# Minibinder edits against a MarR family transcriptional regulator

The target is a MarR family transcriptional regulator from Eubacteriales.

Target sequence: MKNIGKMIHVIDVKLKRKIDRLADEYNLTLIQFIAMEHIFIASKKGDVFQRDLEAALDVRRSTISNVLGILENKGYIRRESVVCDARLKKLVLTSAGESTFIEFEQRLAQDEAQDFQVFTDDEMETLLRLLKRLSETIK

Starting minibinder: SRLEEVRDRLADLIIAYRETRNELERVRRRRRRRGRDDEALIRAARELRARLRRLRREMSEAYNEYRELKARE

Structure prediction before any mutation:
């Protein structure tokens, strides 16, 4: 029997290490970048509040409060009053935050493209399809 | 500024890429439900993959310009 589970684990560890090293260059943690990503994407659809990140990232309020506090102190997000209710504060990426997120996202995408150059487009499509099938089967 | 314009373009491309990727996943789910041989769904998936390749190329080009402009800063 092939040791597919161990192979997947080794690959995951290697990929996580690379992502962590990249995040360290920006003096941020992975969860902090994920929060910025969510604010970036969701703000195109409407106002984003802390409770939305709690739900989306499936983390405790205290965890997300700490993440947002760090991002705010670094100048990557700010809180803005909502027009219809001044007590309600939405989360917005600052210009610096948006630039930092875009740089991280693009560098990560370029690094992944370099890692997966060993596959043709068809091979990559097949790999993604097979991994998706496996993921849906394992409970 | 030109740097801000390129950054805004990158932001738009990132959104378009994610939306196109999400649409491709919806097509793949339909193919699993309706049978893998549905010709309309096969064509839709092919077109969406081609669009993802174009968006990736556009992002790479824009990001190279972004880096050059930022280096002059």
């Amino acid at each position: 029997m092939k040791n597919i589970g161990k192979m997947i684990h080794v690959i995951d560890v290697k990929l996580k290490r690379k992502i962590d090293r990249l995040a360290d260059e920006y003096n941020l943690t992975l969860i902090q970048f994920i929060a910025m990503e969510h604010i970036f994407i969701a703000s195109k659809k409407g106002d984003v509040f802390q409770r939305d990140l709690e739900a989306a990232l499936d983390v405790r309020r205290s965890t997300i409060s700490n993440v947002l506090g760090i991002l705010e102190n670094k100048g990557y997000i700010r809180r803005e009053s909502v027009v219809c209710d001044a007590r309600l504060k939405k989360l917005v990426l600052t210009s610096a935050g948006e630039s930092t997120f875009i740089e991280f996202e693009q560098r990560l995408a370029q690094d992944e493209a370099q890692d997966f150059q060993v596959f043709t487009d068809d091979e990559m499509e097949t790999l993604l399809r097979l991994l998706k099938r496996l993921s849906e089967t394992i409970k | 500024s030109r740097l801000e314009e390129v950054r805004d373009r990158l932001a738009d491309l990132i959104i378009a890429y994610r939306e196109t990727r999400n649409e491709l996943e919806r097509v793949r789910r339909r193919r699993r439900r309706r049978g893998r041989d549905d010709e309309a769904l096969i064509r839709a998936a092919r077109e969406l993959r081609a669009r993802l390749r174009r968006l990736r190329r556009e992002m790479s080009e824009a990001y190279n310009e972004y880096r050059e402009l930022k280096a002059r800063e």

Every structure and every binding verdict on this page is computed from a modelled interface; none has been measured.

1. The takeaway for R18L: predicted binding improves, and the edit is kept. Position 18 is on the binder's first helix. There R18 forms a salt bridge with the target's E37 and also lies against I41. L18 gives up the charge pair and keeps the I41 contact. A plausible reading is that a greasy side chain suits I41 well enough to outweigh the lost salt bridge. Elsewhere, the binder's R49 picks up a salt bridge with the target's D121.

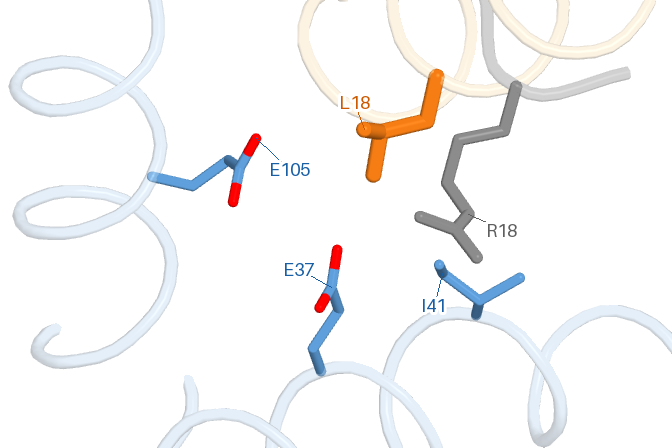
Close-up of R18L with the target's E37, I41 and E105; the old side chain is gray, the new one orange and the target's residues blue. Throughout, dashed lines are the polar contacts of just the one model drawn; some don't hold up in repeat predictions, and the text doesn't count them.

2. With I14V in place, the target is predicted to be engaged better than by the working design, so V14 is carried forward. This first-helix residue touches the target's I102 and E105 before the edit and touches the same two afterwards. Valine is one carbon smaller than isoleucine and just as nonpolar, so the character of the contact hardly changes. The contacts don't explain the gain.

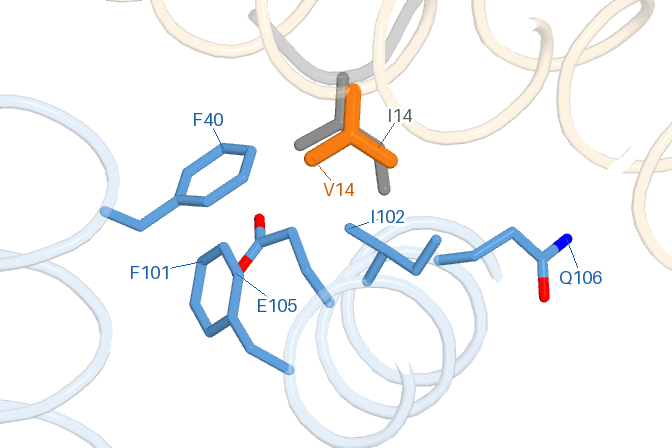
Close-up of I14V with the target's F40, F101, I102, E105 and Q106.

3. For R49Y, the predicted change in binding is a decrease, and a large one; the working design keeps R49. On the second helix, R49 forms salt bridges with two target acids, D121 and E125. Y49 still touches D121 and reaches M124, but it has no charge to offer and loses E125 altogether. In this setting, tyrosine probably doesn't make up for the missing charge pairs. New salt bridges from the binder's E25, R31 and R32 don't rescue the prediction.

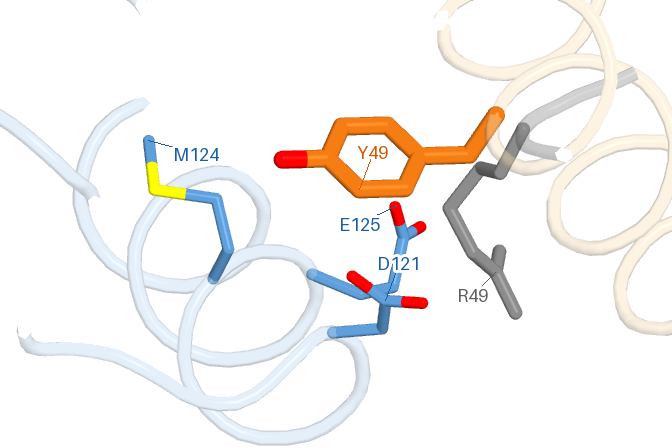
Close-up of R49Y with the target's D121, M124 and E125.

4. Taken together, R32E, R36W and R49Y may well bind the target more tightly than the working design, by prediction, and all three are carried forward. At the end of the first helix, R32 sits near the target's K132, like charge against like; E32 keeps the contact with the opposite charge. In the loop, R36 has the same problem beside the target's R129, and W36 covers that residue without a positive charge. Y49 now touches D121, M124 and E125, with a hydrogen bond to E125. Relief of the two charge clashes may help, but the edits arrive together and their shares can't be separated.

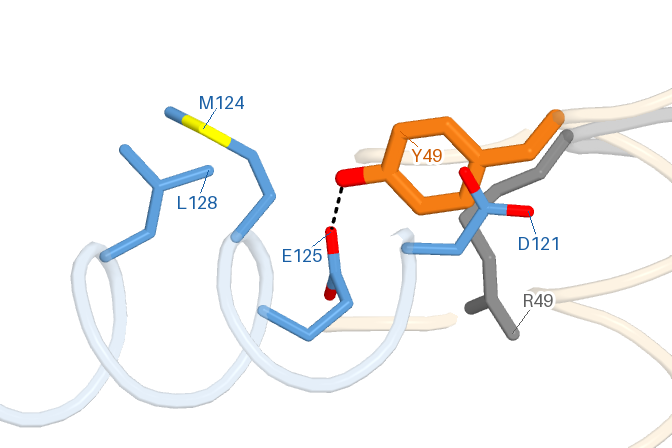
Close-up of R49Y, made alongside R32E and R36W, with the target's D121, M124, E125 and L128.

5. Against the working design, the M59W variant loses on predicted affinity by a wide margin, and M59 stays. This second-helix residue rests on the target's Q106. W59 touches Q106 too, and adds E105 and A109, so the local contacts grow while the prediction falls. Tryptophan's bulk may be hard to accommodate here: several first-helix contacts shift, with V14 and L18 both losing E105.

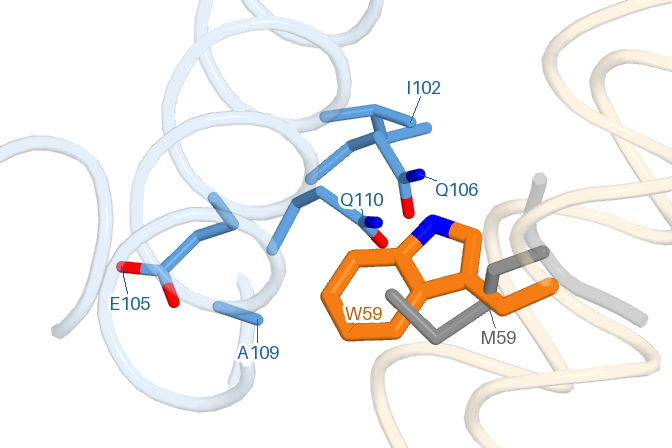
Close-up of M59W with the target's I102, E105, Q106, A109 and Q110.

6. The takeaway for I42K: predicted binding holds steady, and the working design stays as it is. I42, on the second helix, has no lasting contact with the target, and neither does K42. Swapping a greasy side chain for a charged one therefore changes little at the interface itself. The model does show the binder's E32 gaining a salt bridge with the target's K132, without a clear shift in the verdict.

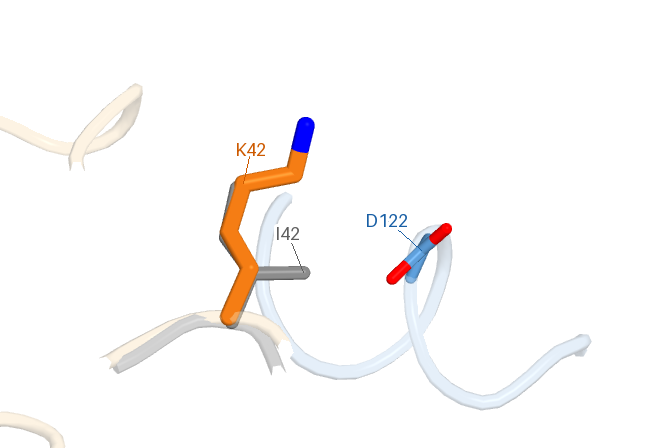
Close-up of I42K with the target's D122.

7. With R7Y and I15L in place, the target is predicted to be engaged better than by the working design, and both edits are kept. Both positions are on the first helix. R7 hydrogen-bonds to the target's S95; Y7 instead hydrogen-bonds to E98 and to the backbone of S99, and lies against S99. I15 touches F40 and K44, while L15 touches those and I41. Leucine's different branching may suit this greasy patch, and tyrosine can mix ring contact with hydrogen bonding, but this pair doesn't show which edit matters more.

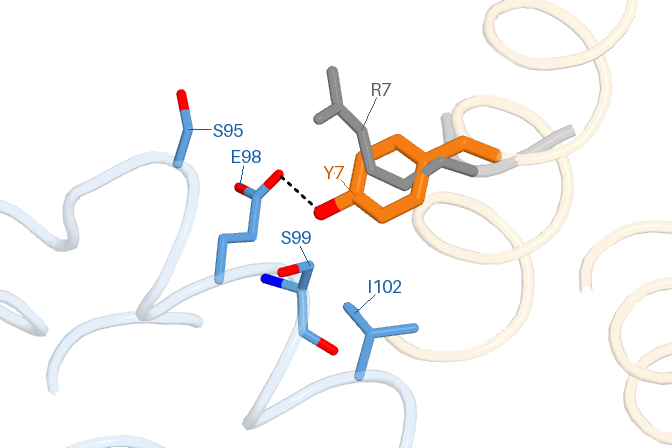
Close-up of R7Y, made alongside I15L, with the target's S95, E98, S99 and I102.

8. For R28M, the predicted change in binding is a decrease, and R28 is retained. This first-helix arginine does two jobs: it forms a salt bridge with the target's E125 and lies along L128. M28 keeps L128 and adds R129, but it can't pair with the acid. The lost charge pair is the likely cost. Nearby, the binder's Y49 also loses its contact and hydrogen bond with E125.

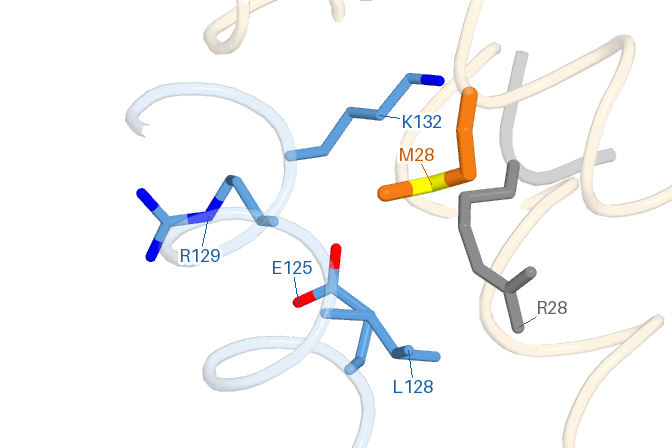
Close-up of R28M with the target's E125, L128, R129 and K132.

9. Taken as a pair, E32R and W36R may well bind the target less tightly than the working design, by prediction, so E32 and W36 stay. E32 lies against the target's K132, though close to the like-charged E136. R32 reverses this, forming a salt bridge with E136 but facing K132 with the same charge. In the loop, W36 covers the target's R129, whereas R36 has no steady contact. Positive charge seems poorly placed beside K132 and R129, although the pair doesn't show which edit costs more.

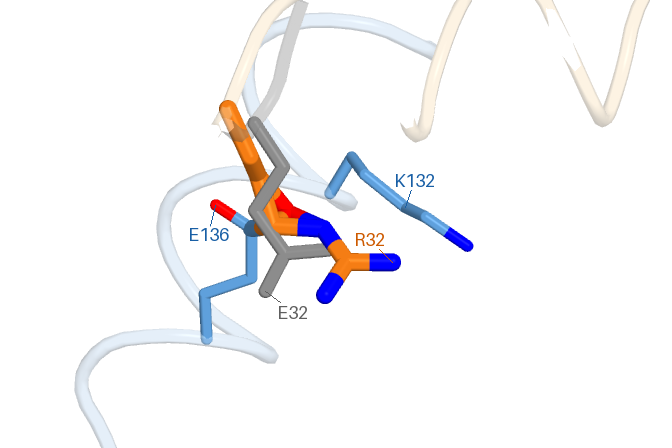
Close-up of E32R, made alongside W36R, with the old binder laid onto the new pose and the target's K132 and E136 drawn.

10. Against the working design, the variant with Y7M and Y49V loses on predicted affinity, and both tyrosines stay. On the first helix, Y7 hydrogen-bonds to the target's E98 and to the backbone of S99. M7 touches S99 and I102 but makes neither hydrogen bond. On the second helix, Y49 spans D121, M124 and E125, while the smaller V49 reaches only D121. Both replacements give up polar contacts, which may explain the drop, though the blame can't be divided between them.

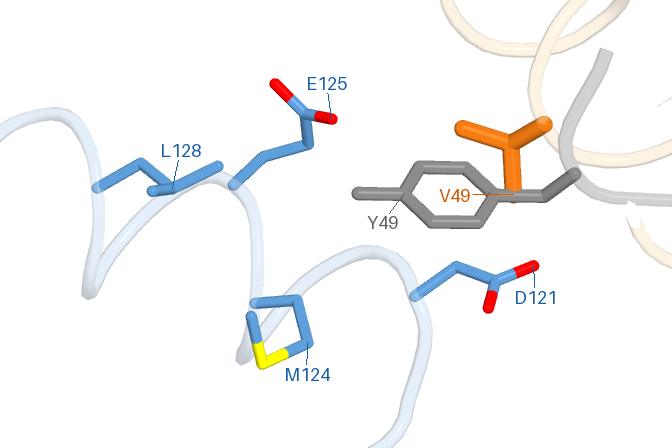
Close-up of Y49V, made alongside Y7M, with the target's D121, M124, E125 and L128.

11. The takeaway for S60G: predicted binding holds steady, and S60 remains. This second-helix serine only grazes the target's Q106 and Q110, and G60 does the same. With so little contact to lose, removing the side chain has no clear effect on the prediction.

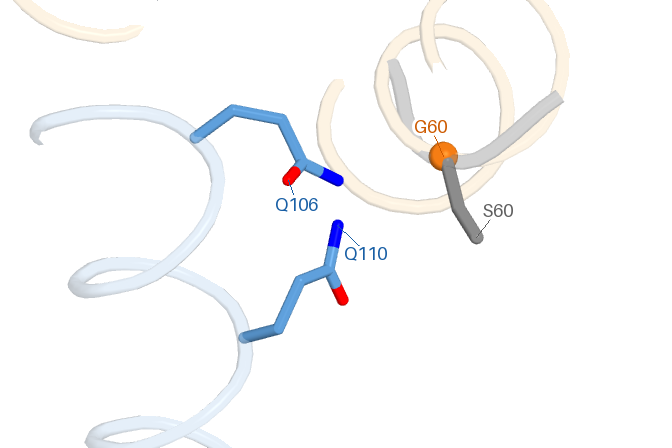
Close-up of S60G with the target's Q106 and Q110.

12. With S60V in place, the target is predicted to be engaged about as well as by the working design, which is left unchanged. V60 is larger and greasier than serine, yet it too makes only marginal contact with the target's Q106 and Q110. The binder's R56 gains a contact with Q110, without a clear benefit. The added bulk seems to find little to press against.

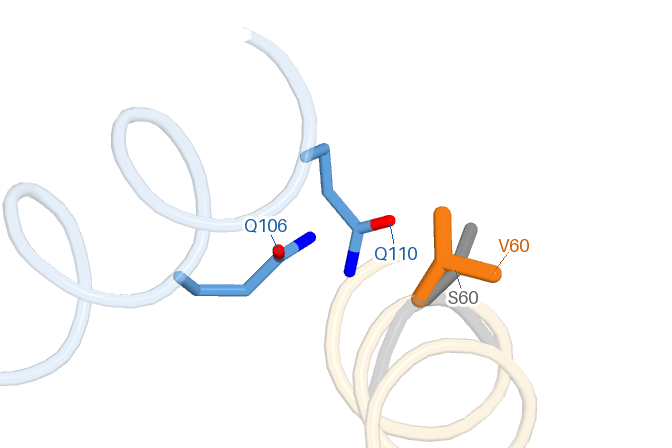
Close-up of S60V with the target's Q106 and Q110.

13. For L10M, L15I and S60N together, the predicted change in binding is a decrease, and a large one; none is kept. On the first helix, M10 holds the same I102 contact as L10, while I15 keeps F40 and K44 but loses I41. On the second helix, N60 gains a hydrogen bond to the target's Q106. That new bond evidently doesn't offset the rest. The weaker fit at position 15 may contribute, but the contacts don't account for so large a fall, and no single edit can be blamed.

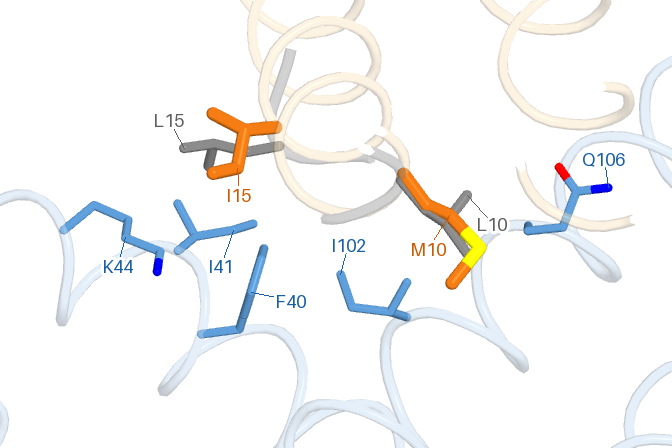
Close-up of L15I and L10M, made alongside S60N, with the target's F40, I41, K44, I102 and Q106.

14. Taken alone, the Y17D variant may well bind the target less tightly than the working design, by prediction, and Y17 stays. On the first helix, Y17 lies against the target's A109. D17 loses that contact and puts a negative charge near E105, which is also negative. Repulsion and the missing aromatic ring are the likely costs. The binder's R21 also shifts, trading its salt bridge with E37 for ones with E105 and E112.

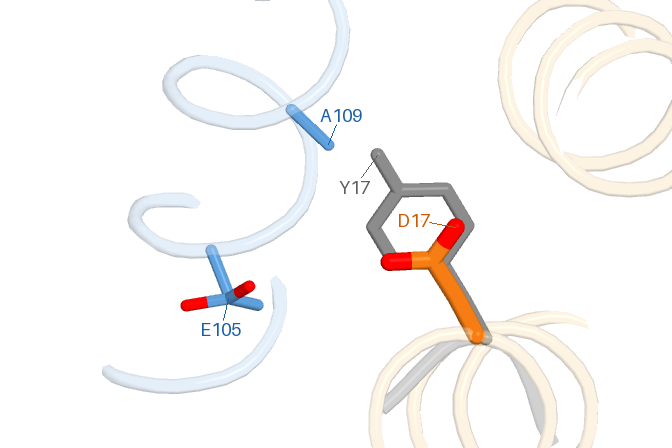
Close-up of Y17D with the target's E105 and A109.

15. Against the working design, the L15I variant loses on predicted affinity, and L15 stays. The edit stands by itself here, so the comparison is direct. L15 touches the target's F40, I41 and K44; I15 keeps only F40. The two side chains are equally greasy and differ in shape, so fit is the probable reason. The binder's Y7 also loses its hydrogen bond to E98, and R21 its salt bridge with E37.

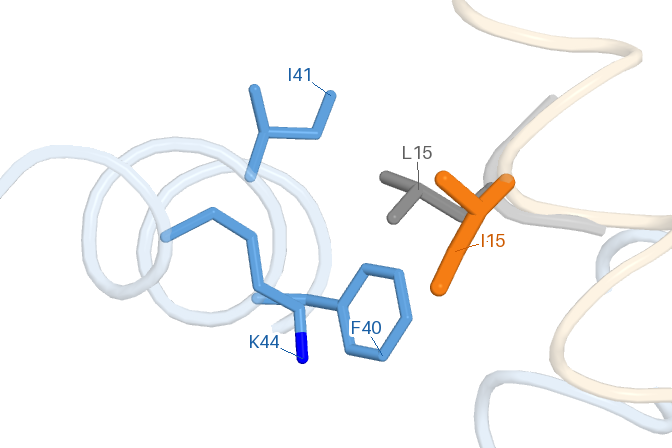
Close-up of L15I with the target's F40, I41 and K44.

16. The takeaway for W36E and Y63R: predicted binding deteriorates, and neither edit is kept. In the loop, E36 still touches the target's R129 and adds a salt bridge. On the second helix, Y63 contacts E103 and Q106, with a hydrogen bond to E103; R63 forms a salt bridge with E103 and a hydrogen bond to Q106, but sits near the like-charged R107. The new charge pairs don't pay off overall. Losing two aromatic side chains may matter more, though the edits aren't tested apart.

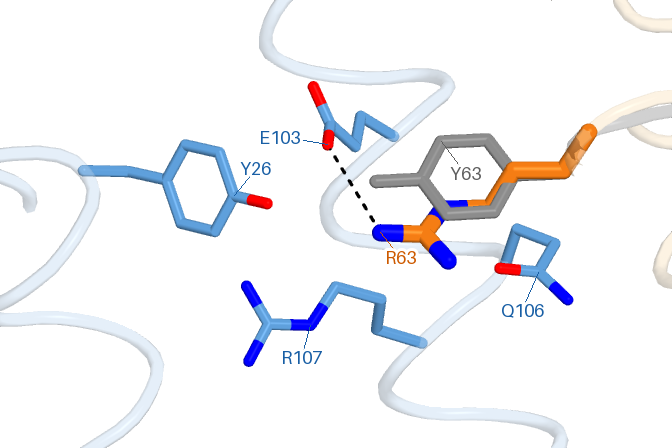
Close-up of Y63R, made alongside W36E, with the target's Y26, E103, Q106 and R107.

The best design overall is the one formed when R7Y and I15L joined R18L, I14V, R32E, R36W and R49Y. It is predicted to bind far better than the starting minibinder.

Final design: SRLEEVYDRLADLVLAYLETRNELERVRRRRERRGWDDEALIRAARELYARLRRLRREMSEAYNEYRELKARE

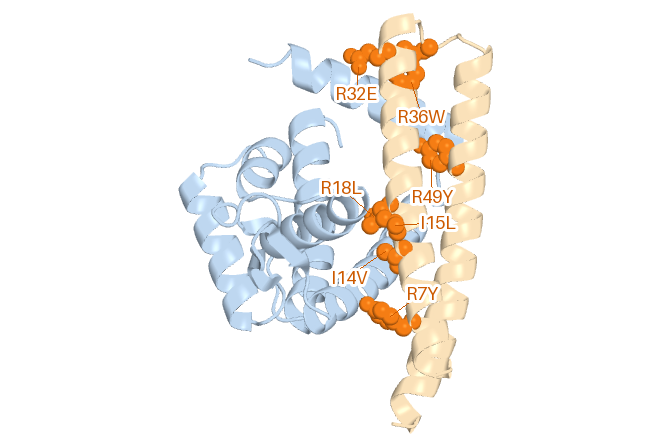
The whole final complex, with the target pale blue, the binder pale orange and the side chains that differ from the start shown as orange spheres.

**What this target wants from a binder**

The predictions favor a first helix with a greasy face against the target's F40, I41 and I102. Leucine is preferred at 18 over arginine and at 15 over isoleucine, both in direct comparisons. Valine is preferred at 14, for reasons the contacts don't show. Y17 should not become an acid near E105, and R28 should keep its charge for E125.

Around K132 and R129, the predictions favor E32 and W36 over arginines, although those edits were always tested in company. Tyrosine at 7 and 63 also looks useful, with the same doubt. Position 49 depends on its surroundings: tyrosine does badly beside R32 and R36, but belongs to the better design with E32 and W36.

On the second helix, M59 should not grow into tryptophan. Positions 42 and 60 offer little to gain, since the single edits tried there leave the prediction about level. A new salt bridge or a longer contact list is no guarantee of a better prediction; what the edit gives up counts as well.